# A helical minibinder on a strand of a DUF1573 domain

A leucine sits midway along an exposed strand of the target, a DUF1573 domain-containing protein from a Saprospiraceae bacterium. A 68-residue minibinder was modelled against this strand and the neighbouring loops. All structures and outcomes described here were computed, and none was measured in an assay.

Target sequence: MPRATVRFDSAFYDFGTVREGAMVKHTFHFQNTGDQPYVIQDVKTSCGCTVPIWPKDTIPPGASGEINVEFNTNGKMGLQLKVIRVIGNSDPPQAMLQMSGEVRPGRKRKNKGH

Starting binder: SEEEKVRIAFKFMRKLIAENIEMAKTGNADIENLKEQFGELMLMLPRYKKSFEEAKDRTIKEVEKLQQ

This is the structural model for those sequences.
Amino acid sequence: MPRATVRFDSAFYDFGTVREGAMVKHTFHFQNTGDQPYVIQDVKTSCGCTVPIWPKDTIPPGASGEINVEFNTNGKMGLQLKVIRVIGNSDPPQAMLQMSGEVRPGRKRKNKGH
Amino acid sequence: SEEEKVRIAFKFMRKLIAENIEMAKTGNADIENLKEQFGELMLMLPRYKKSFEEAKDRTIKEVEKLQQ
């Protein structure tokens, strides 16, 4: 089978520090740098808290595309790493994207009276 | 690169361990989240799965000891 060649501008996103409840959003950009059409067959994440959106149509040679990822931080605390696997007709057949950062507790009200 | 990916992963792991050991001293470590993040490390670097499993197991044991 002919294989595509794909280049991501960056495979890593540091979302810094966010409060629990934030929705972390990021767009990974790629280009088909080869001479074969590129097709993304699936994008897998390890939990439903991380939701990818990707182009379903063929990416012609030389064309660019985007993978949008949203990480819902509800119920998450501390250091977080999220791996996103982009599966397609490329070589290698999986591209590995990552986001990481820290989730801090939501605001806490002290009921001490004023 | 693969070398940079390895450095990033192990730096994250060391921070994860230190954070959870510290939280365990006040009964605040979250073992289920700890397991989840080690799972992510194993997905990132399957070649190092054994190392991540061993570190996870040692960390959980220490967290449980501190939270007794």

The leucine, target Leu81, met both helix 1 and helix 2 of the binder. Each candidate carried one or two swaps in the binder and was compared with the parent sequence, the best design up to that point.

## Helix 1 beside target Leu79

Glu19→Gln increased predicted affinity. The glutamate on helix 1 had rested against target Gly78 and Leu79 and hydrogen-bonded to the Leu79 backbone, but lay near the like charge of target Glu102. Glutamine kept those contacts and added a hydrogen bond to Glu102, probably turning repulsion into attraction. Gln19 entered the parent sequence.

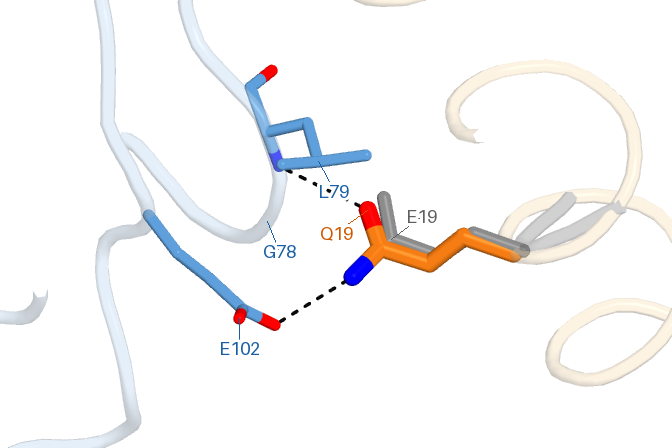
Glu19→Gln beside target Gly78, Leu79 and Glu102, with the old side chain gray, the new one orange and target residues blue. In every panel, a dashed line is a polar contact in that particular model; the description keeps to bonds found in a majority of the models.

Gln19→Ile came out far behind in the prediction. Isoleucine still touched target Leu79 but lost Gly78 and both hydrogen bonds, which its hydrocarbon side chain cannot form. New contacts from binder Asn33 and Gln37 to Leu79 evidently did not compensate, and Gln19 stayed.

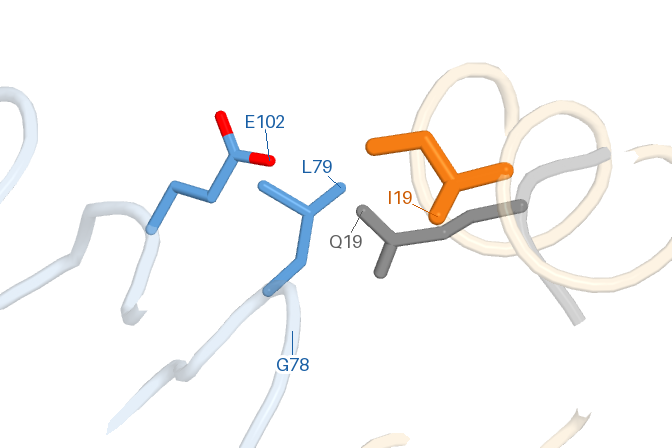
Gln19→Ile near target Gly78, Leu79 and Glu102.

## Both helices around target Leu81

With Glu40→Asp, predicted affinity decreased. This helix 2 glutamate lay against target Leu81 and Lys82, with hydrogen bonds to Ser46 and the Val83 backbone. The shorter aspartate retained all of this and added a salt bridge to Lys82, so the contacts did not explain the decrease.

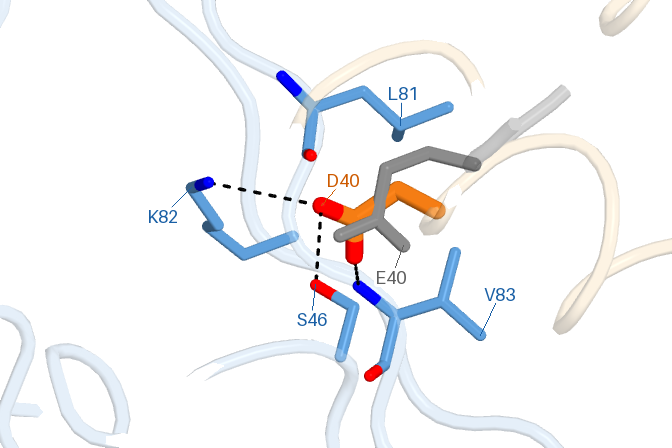
Glu40→Asp among target Ser46, Leu81, Lys82 and Val83.

Phe12→Asn + Leu43→Ile left predicted affinity about the same. On helix 1, the binder's Phe12 had covered target Leu79, Gln80 and Leu81, whereas asparagine reached only the leucines. On helix 2, isoleucine settled against target Val83, which Leu43 had only grazed in the parent model. Binder Lys15 gained contact with Leu79 and a salt bridge to Glu102, Met44 reached Val83, and Gln19 lost its packing on Leu79. Gains may have offset losses, and neither swap was kept.

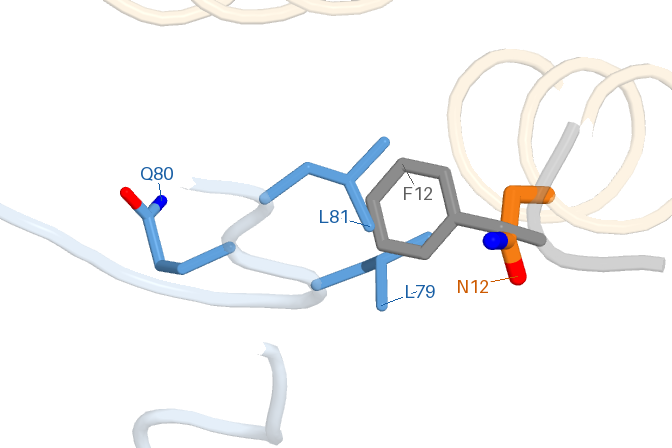
Phe12→Asn facing target Leu79, Gln80 and Leu81.

Phe12→Met came out behind in the prediction. Methionine touched only target Leu81, suggesting that a flexible hydrophobic chain covered the strand less well than a broad ring.

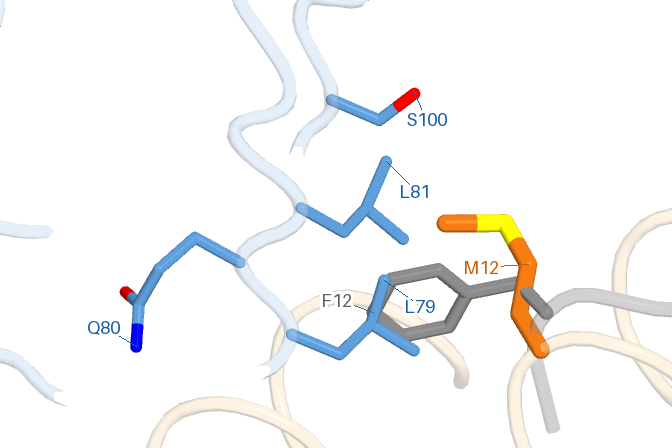
Phe12→Met near target Leu79, Gln80, Leu81 and Ser100.

Glu40→Ala made no appreciable difference to predicted affinity and was not adopted. Alanine gave up the hydrogen bonds and target Lys82, keeping only Leu81, while binder Leu43 gained contact with Ser46. The glutamate's bonds may have done little more than repay the cost of removing water from its charge.

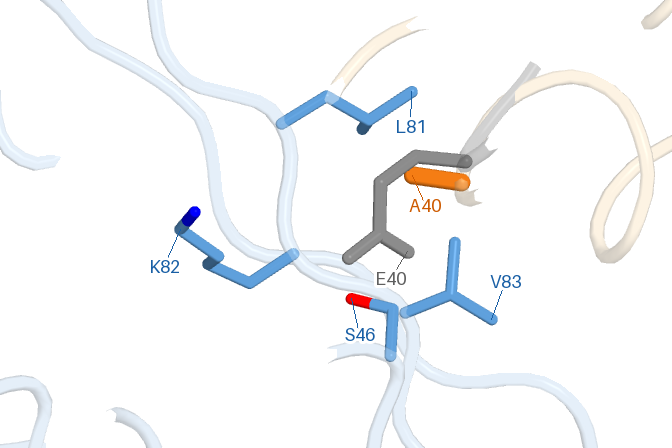
Glu40→Ala beside target Ser46, Leu81, Lys82 and Val83.

Leu41→Phe decreased predicted affinity. Both side chains reached from helix 2 to target Leu81, so the ring found no new partner and may have fitted the space less comfortably.

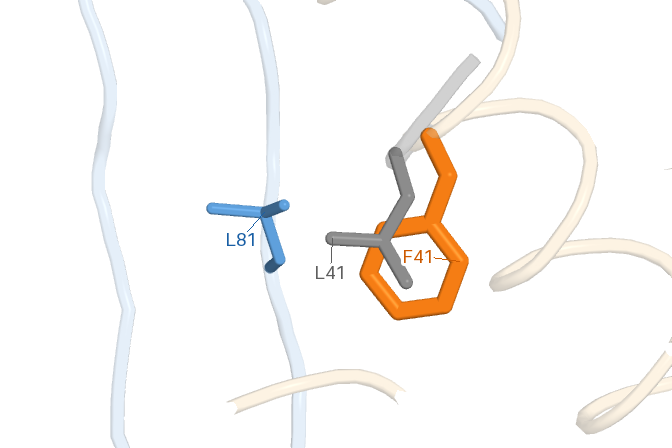
Leu41→Phe against target Leu81.

After Glu40→Met, predicted affinity decreased sharply. Methionine lay against target Ser46, Leu81 and Val83 without the glutamate's hydrogen bonds, and binder Met44 gained contact with the target's Phe12. Since alanine had been tolerated, lost bonds alone were an unlikely cause. A long nonpolar chain may instead have crowded polar groups that it could not satisfy.

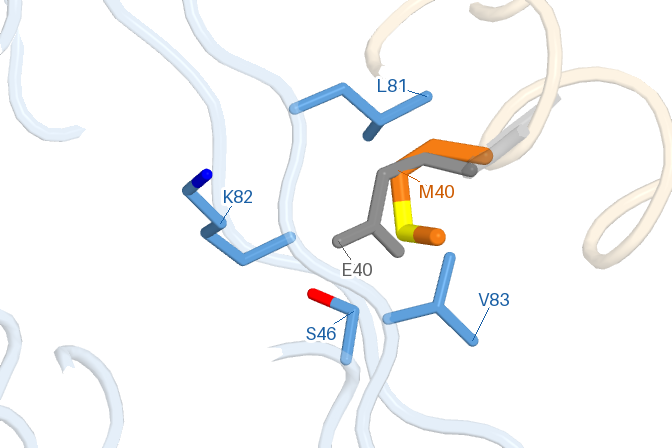
Glu40→Met among target Ser46, Leu81, Lys82 and Val83.

Phe12→His finished behind the parent sequence in the prediction. The smaller, more polar ring held target Leu79 and Leu81 but lost Gln80, and binder Gln19 no longer packed against Leu79. Asparagine had shown similar losses without a net penalty, although its accompanying swap and new contacts may have masked one.

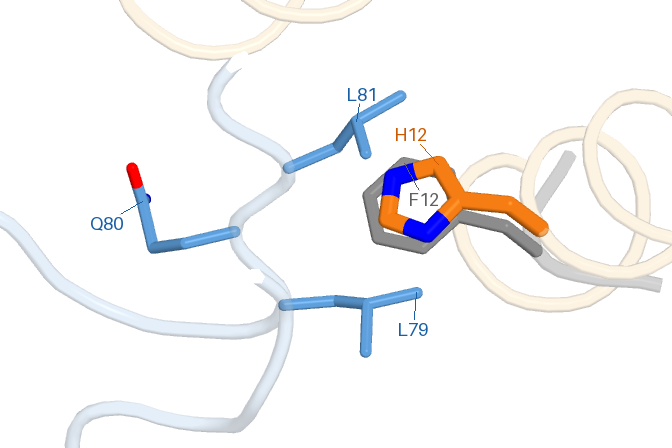
Phe12→His facing target Leu79, Gln80 and Leu81.

## The flank and middle of the strand

Lys15→Asn left predicted affinity essentially unchanged. Either residue merely brushed target Leu79 from helix 1, consistent with a peripheral position. The parent sequence kept its lysine.

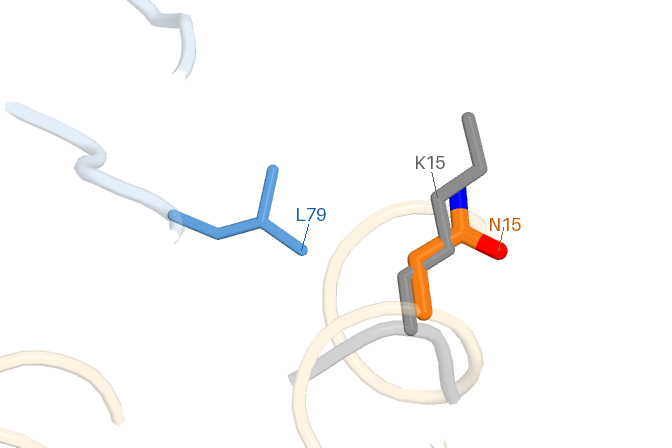
Lys15→Asn near target Leu79.

Leu41→Trp fell far behind in the prediction. Leucine had sat against target Leu81, but with tryptophan the complex could not be modelled reliably. Together with the phenylalanine result, this suggested little room for a ring.

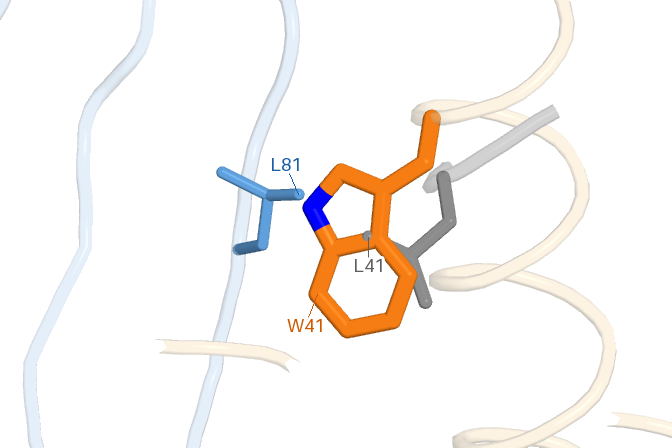
Leu41→Trp with target Leu81, in an uncertain model.

Phe12→Val + Met44→Leu brought a large decrease in predicted affinity. Valine scarcely reached target Leu79 and Leu81. On helix 2, Leu44 kept the methionine's contact with target Gln98 but lost Leu81. Although binder Lys15 gained contact with Leu79, both swaps uncovered Leu81, and their separate costs could not be assigned.

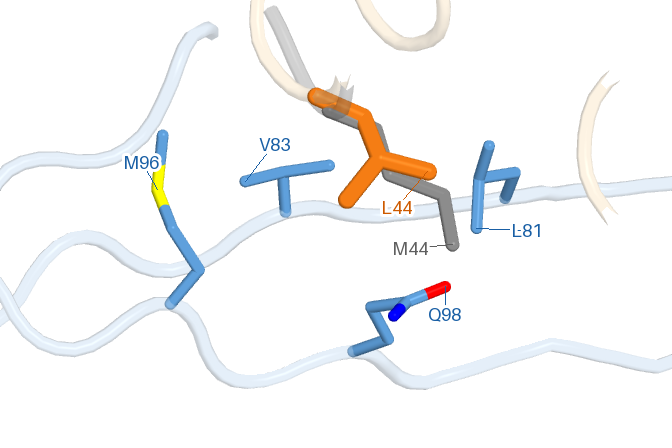
Met44→Leu near target Leu81, Val83, Met96 and Gln98.

For Phe12→Met + Glu36→Gln, predicted affinity decreased. Methionine touched both target leucines this time but missed Gln80, and binder Gln19 lost its packing on Leu79. Neutral Gln36 on helix 2 gave up salt bridges to target Lys76 and Lys82. Phe12→Met had already come out behind alone, so the value of those bridges remained unclear.

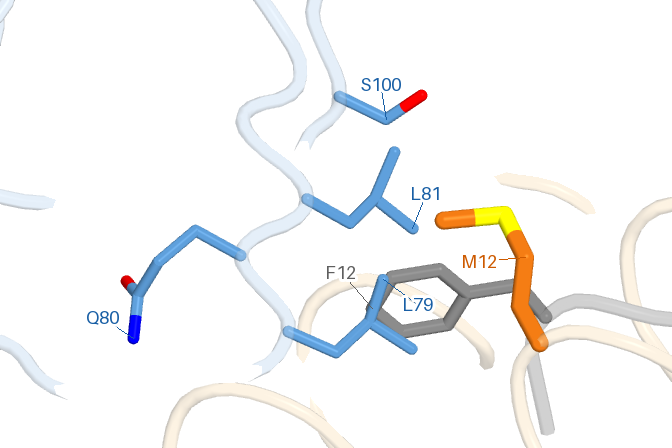
Phe12→Met beside target Leu79, Gln80, Leu81 and Ser100.

## The sheet face and the adjoining loops

Ile8→Phe came out ahead in the prediction. Isoleucine, early in helix 1, had only skimmed the target's Phe12. The larger ring lay against that residue, Leu81 and Ser100, probably burying more nonpolar surface. Phe8 joined Gln19 in the parent sequence.

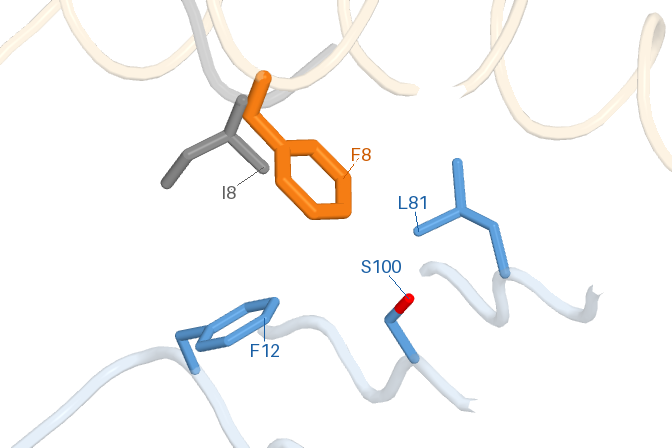
Ile8→Phe against target Phe12, Leu81 and Ser100.

Glu36→Gln + Leu41→Arg decreased predicted affinity steeply, and no dependable binding arrangement emerged. The pair removed the charge that had engaged target Lys76 and Lys82 and replaced the leucine facing Leu81 with a long, charged residue. Either change could have contributed.

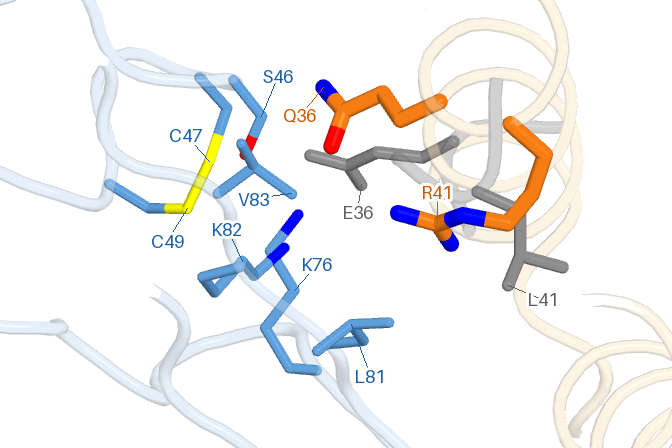
Glu36→Gln + Leu41→Arg in an uncertain model, with target Ser46, Lys76, Leu81, Lys82 and Val83.

Glu40→Asp, now in the parent sequence containing Phe8, again came out behind in the prediction. Aspartate kept the hydrogen bonds and formed a salt bridge with target Lys82 but lost packing against it, while binder Gln37 switched a hydrogen bond from Gln80 to Lys82. Once more, an added salt bridge brought no net predicted benefit.

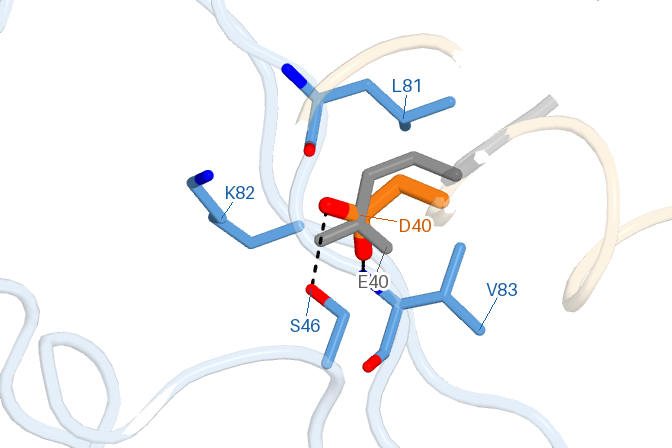
Glu40→Asp beside target Ser46, Leu81, Lys82 and Val83.

Phe8→Tyr + Asn33→Thr ended far behind in the prediction. Tyrosine stayed on the target's Phe12 and hydrogen-bonded to Ser100, but left Leu81. On helix 2, threonine lost the asparagine's hydrogen bonds to target Gln80 and the Met77 backbone. Either loss, or both, might have outweighed the new bond.

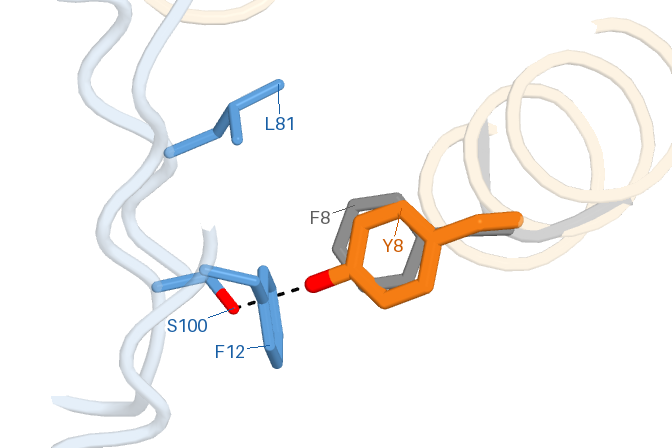
Phe8→Tyr near target Phe12, Leu81 and Ser100.

With Asn33→Gln + Met44→Leu, predicted affinity increased. The longer glutamine gave up target Gln80 but hydrogen-bonded to the loop backbone at both Gly75 and Met77 and lay against Lys76. Leu44 kept target Gln98 and exchanged the methionine's contact with Met96 for one with Val83. Neither swap was tested alone, so the gain belonged to the pair, and both were kept.

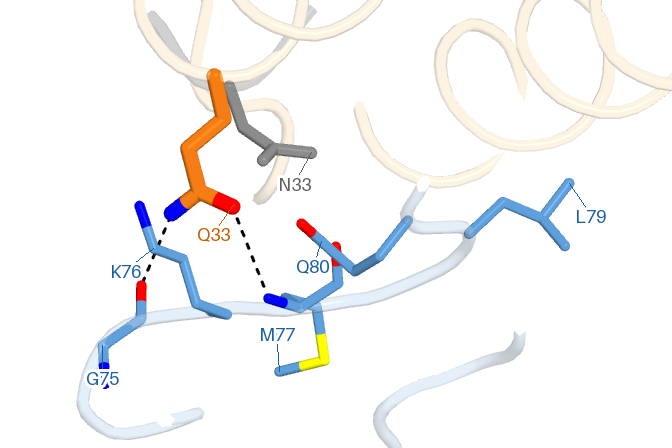
Asn33→Gln beside target Gly75, Lys76, Met77, Leu79 and Gln80.

## The interface as a whole

The best design combined Ile8→Phe + Glu19→Gln + Asn33→Gln + Met44→Leu. It came out far ahead of the starting binder in the prediction, with a confidently modelled interface.

Final binder: SEEEKVRFAFKFMRKLIAQNIEMAKTGNADIEQLKEQFGELMLLLPRYKKSFEEAKDRTIKEVEKLQQ

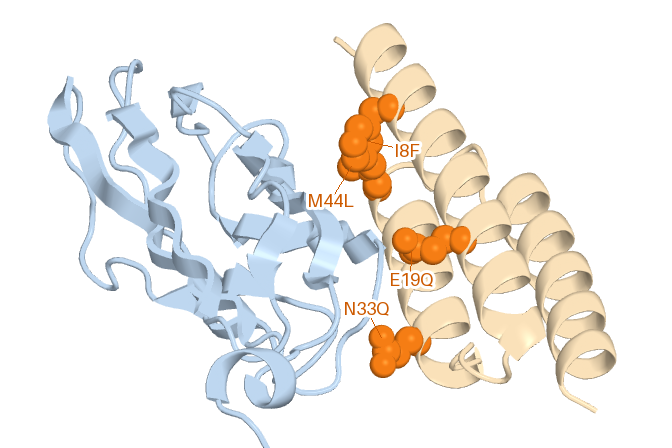
The final complex, with the target pale blue, the binder pale orange and side chains that differ from the start shown as orange spheres.

The predictions favored well-fitted nonpolar cover around target Leu81: phenylalanine at binder positions 8 and 12, and leucine at 41. Toward the edges they favored neutral amides, with binder Gln19 linking the target's Leu79 backbone to Glu102. Binder Gln33 at the target loop and Leu44 by Val83 and Gln98 were favored as a pair.

Binder Gln37 bonded to the target's Leu81 backbone and Glu36 paired with Lys76 and Lys82, though neither was tested in isolation. Binder position 40 accepted glutamate or alanine, and position 15 accepted lysine or asparagine. The predictions argued against an acid or isoleucine at binder position 19, methionine or histidine at 12, aspartate or methionine at 40, and aromatic bulk at 41.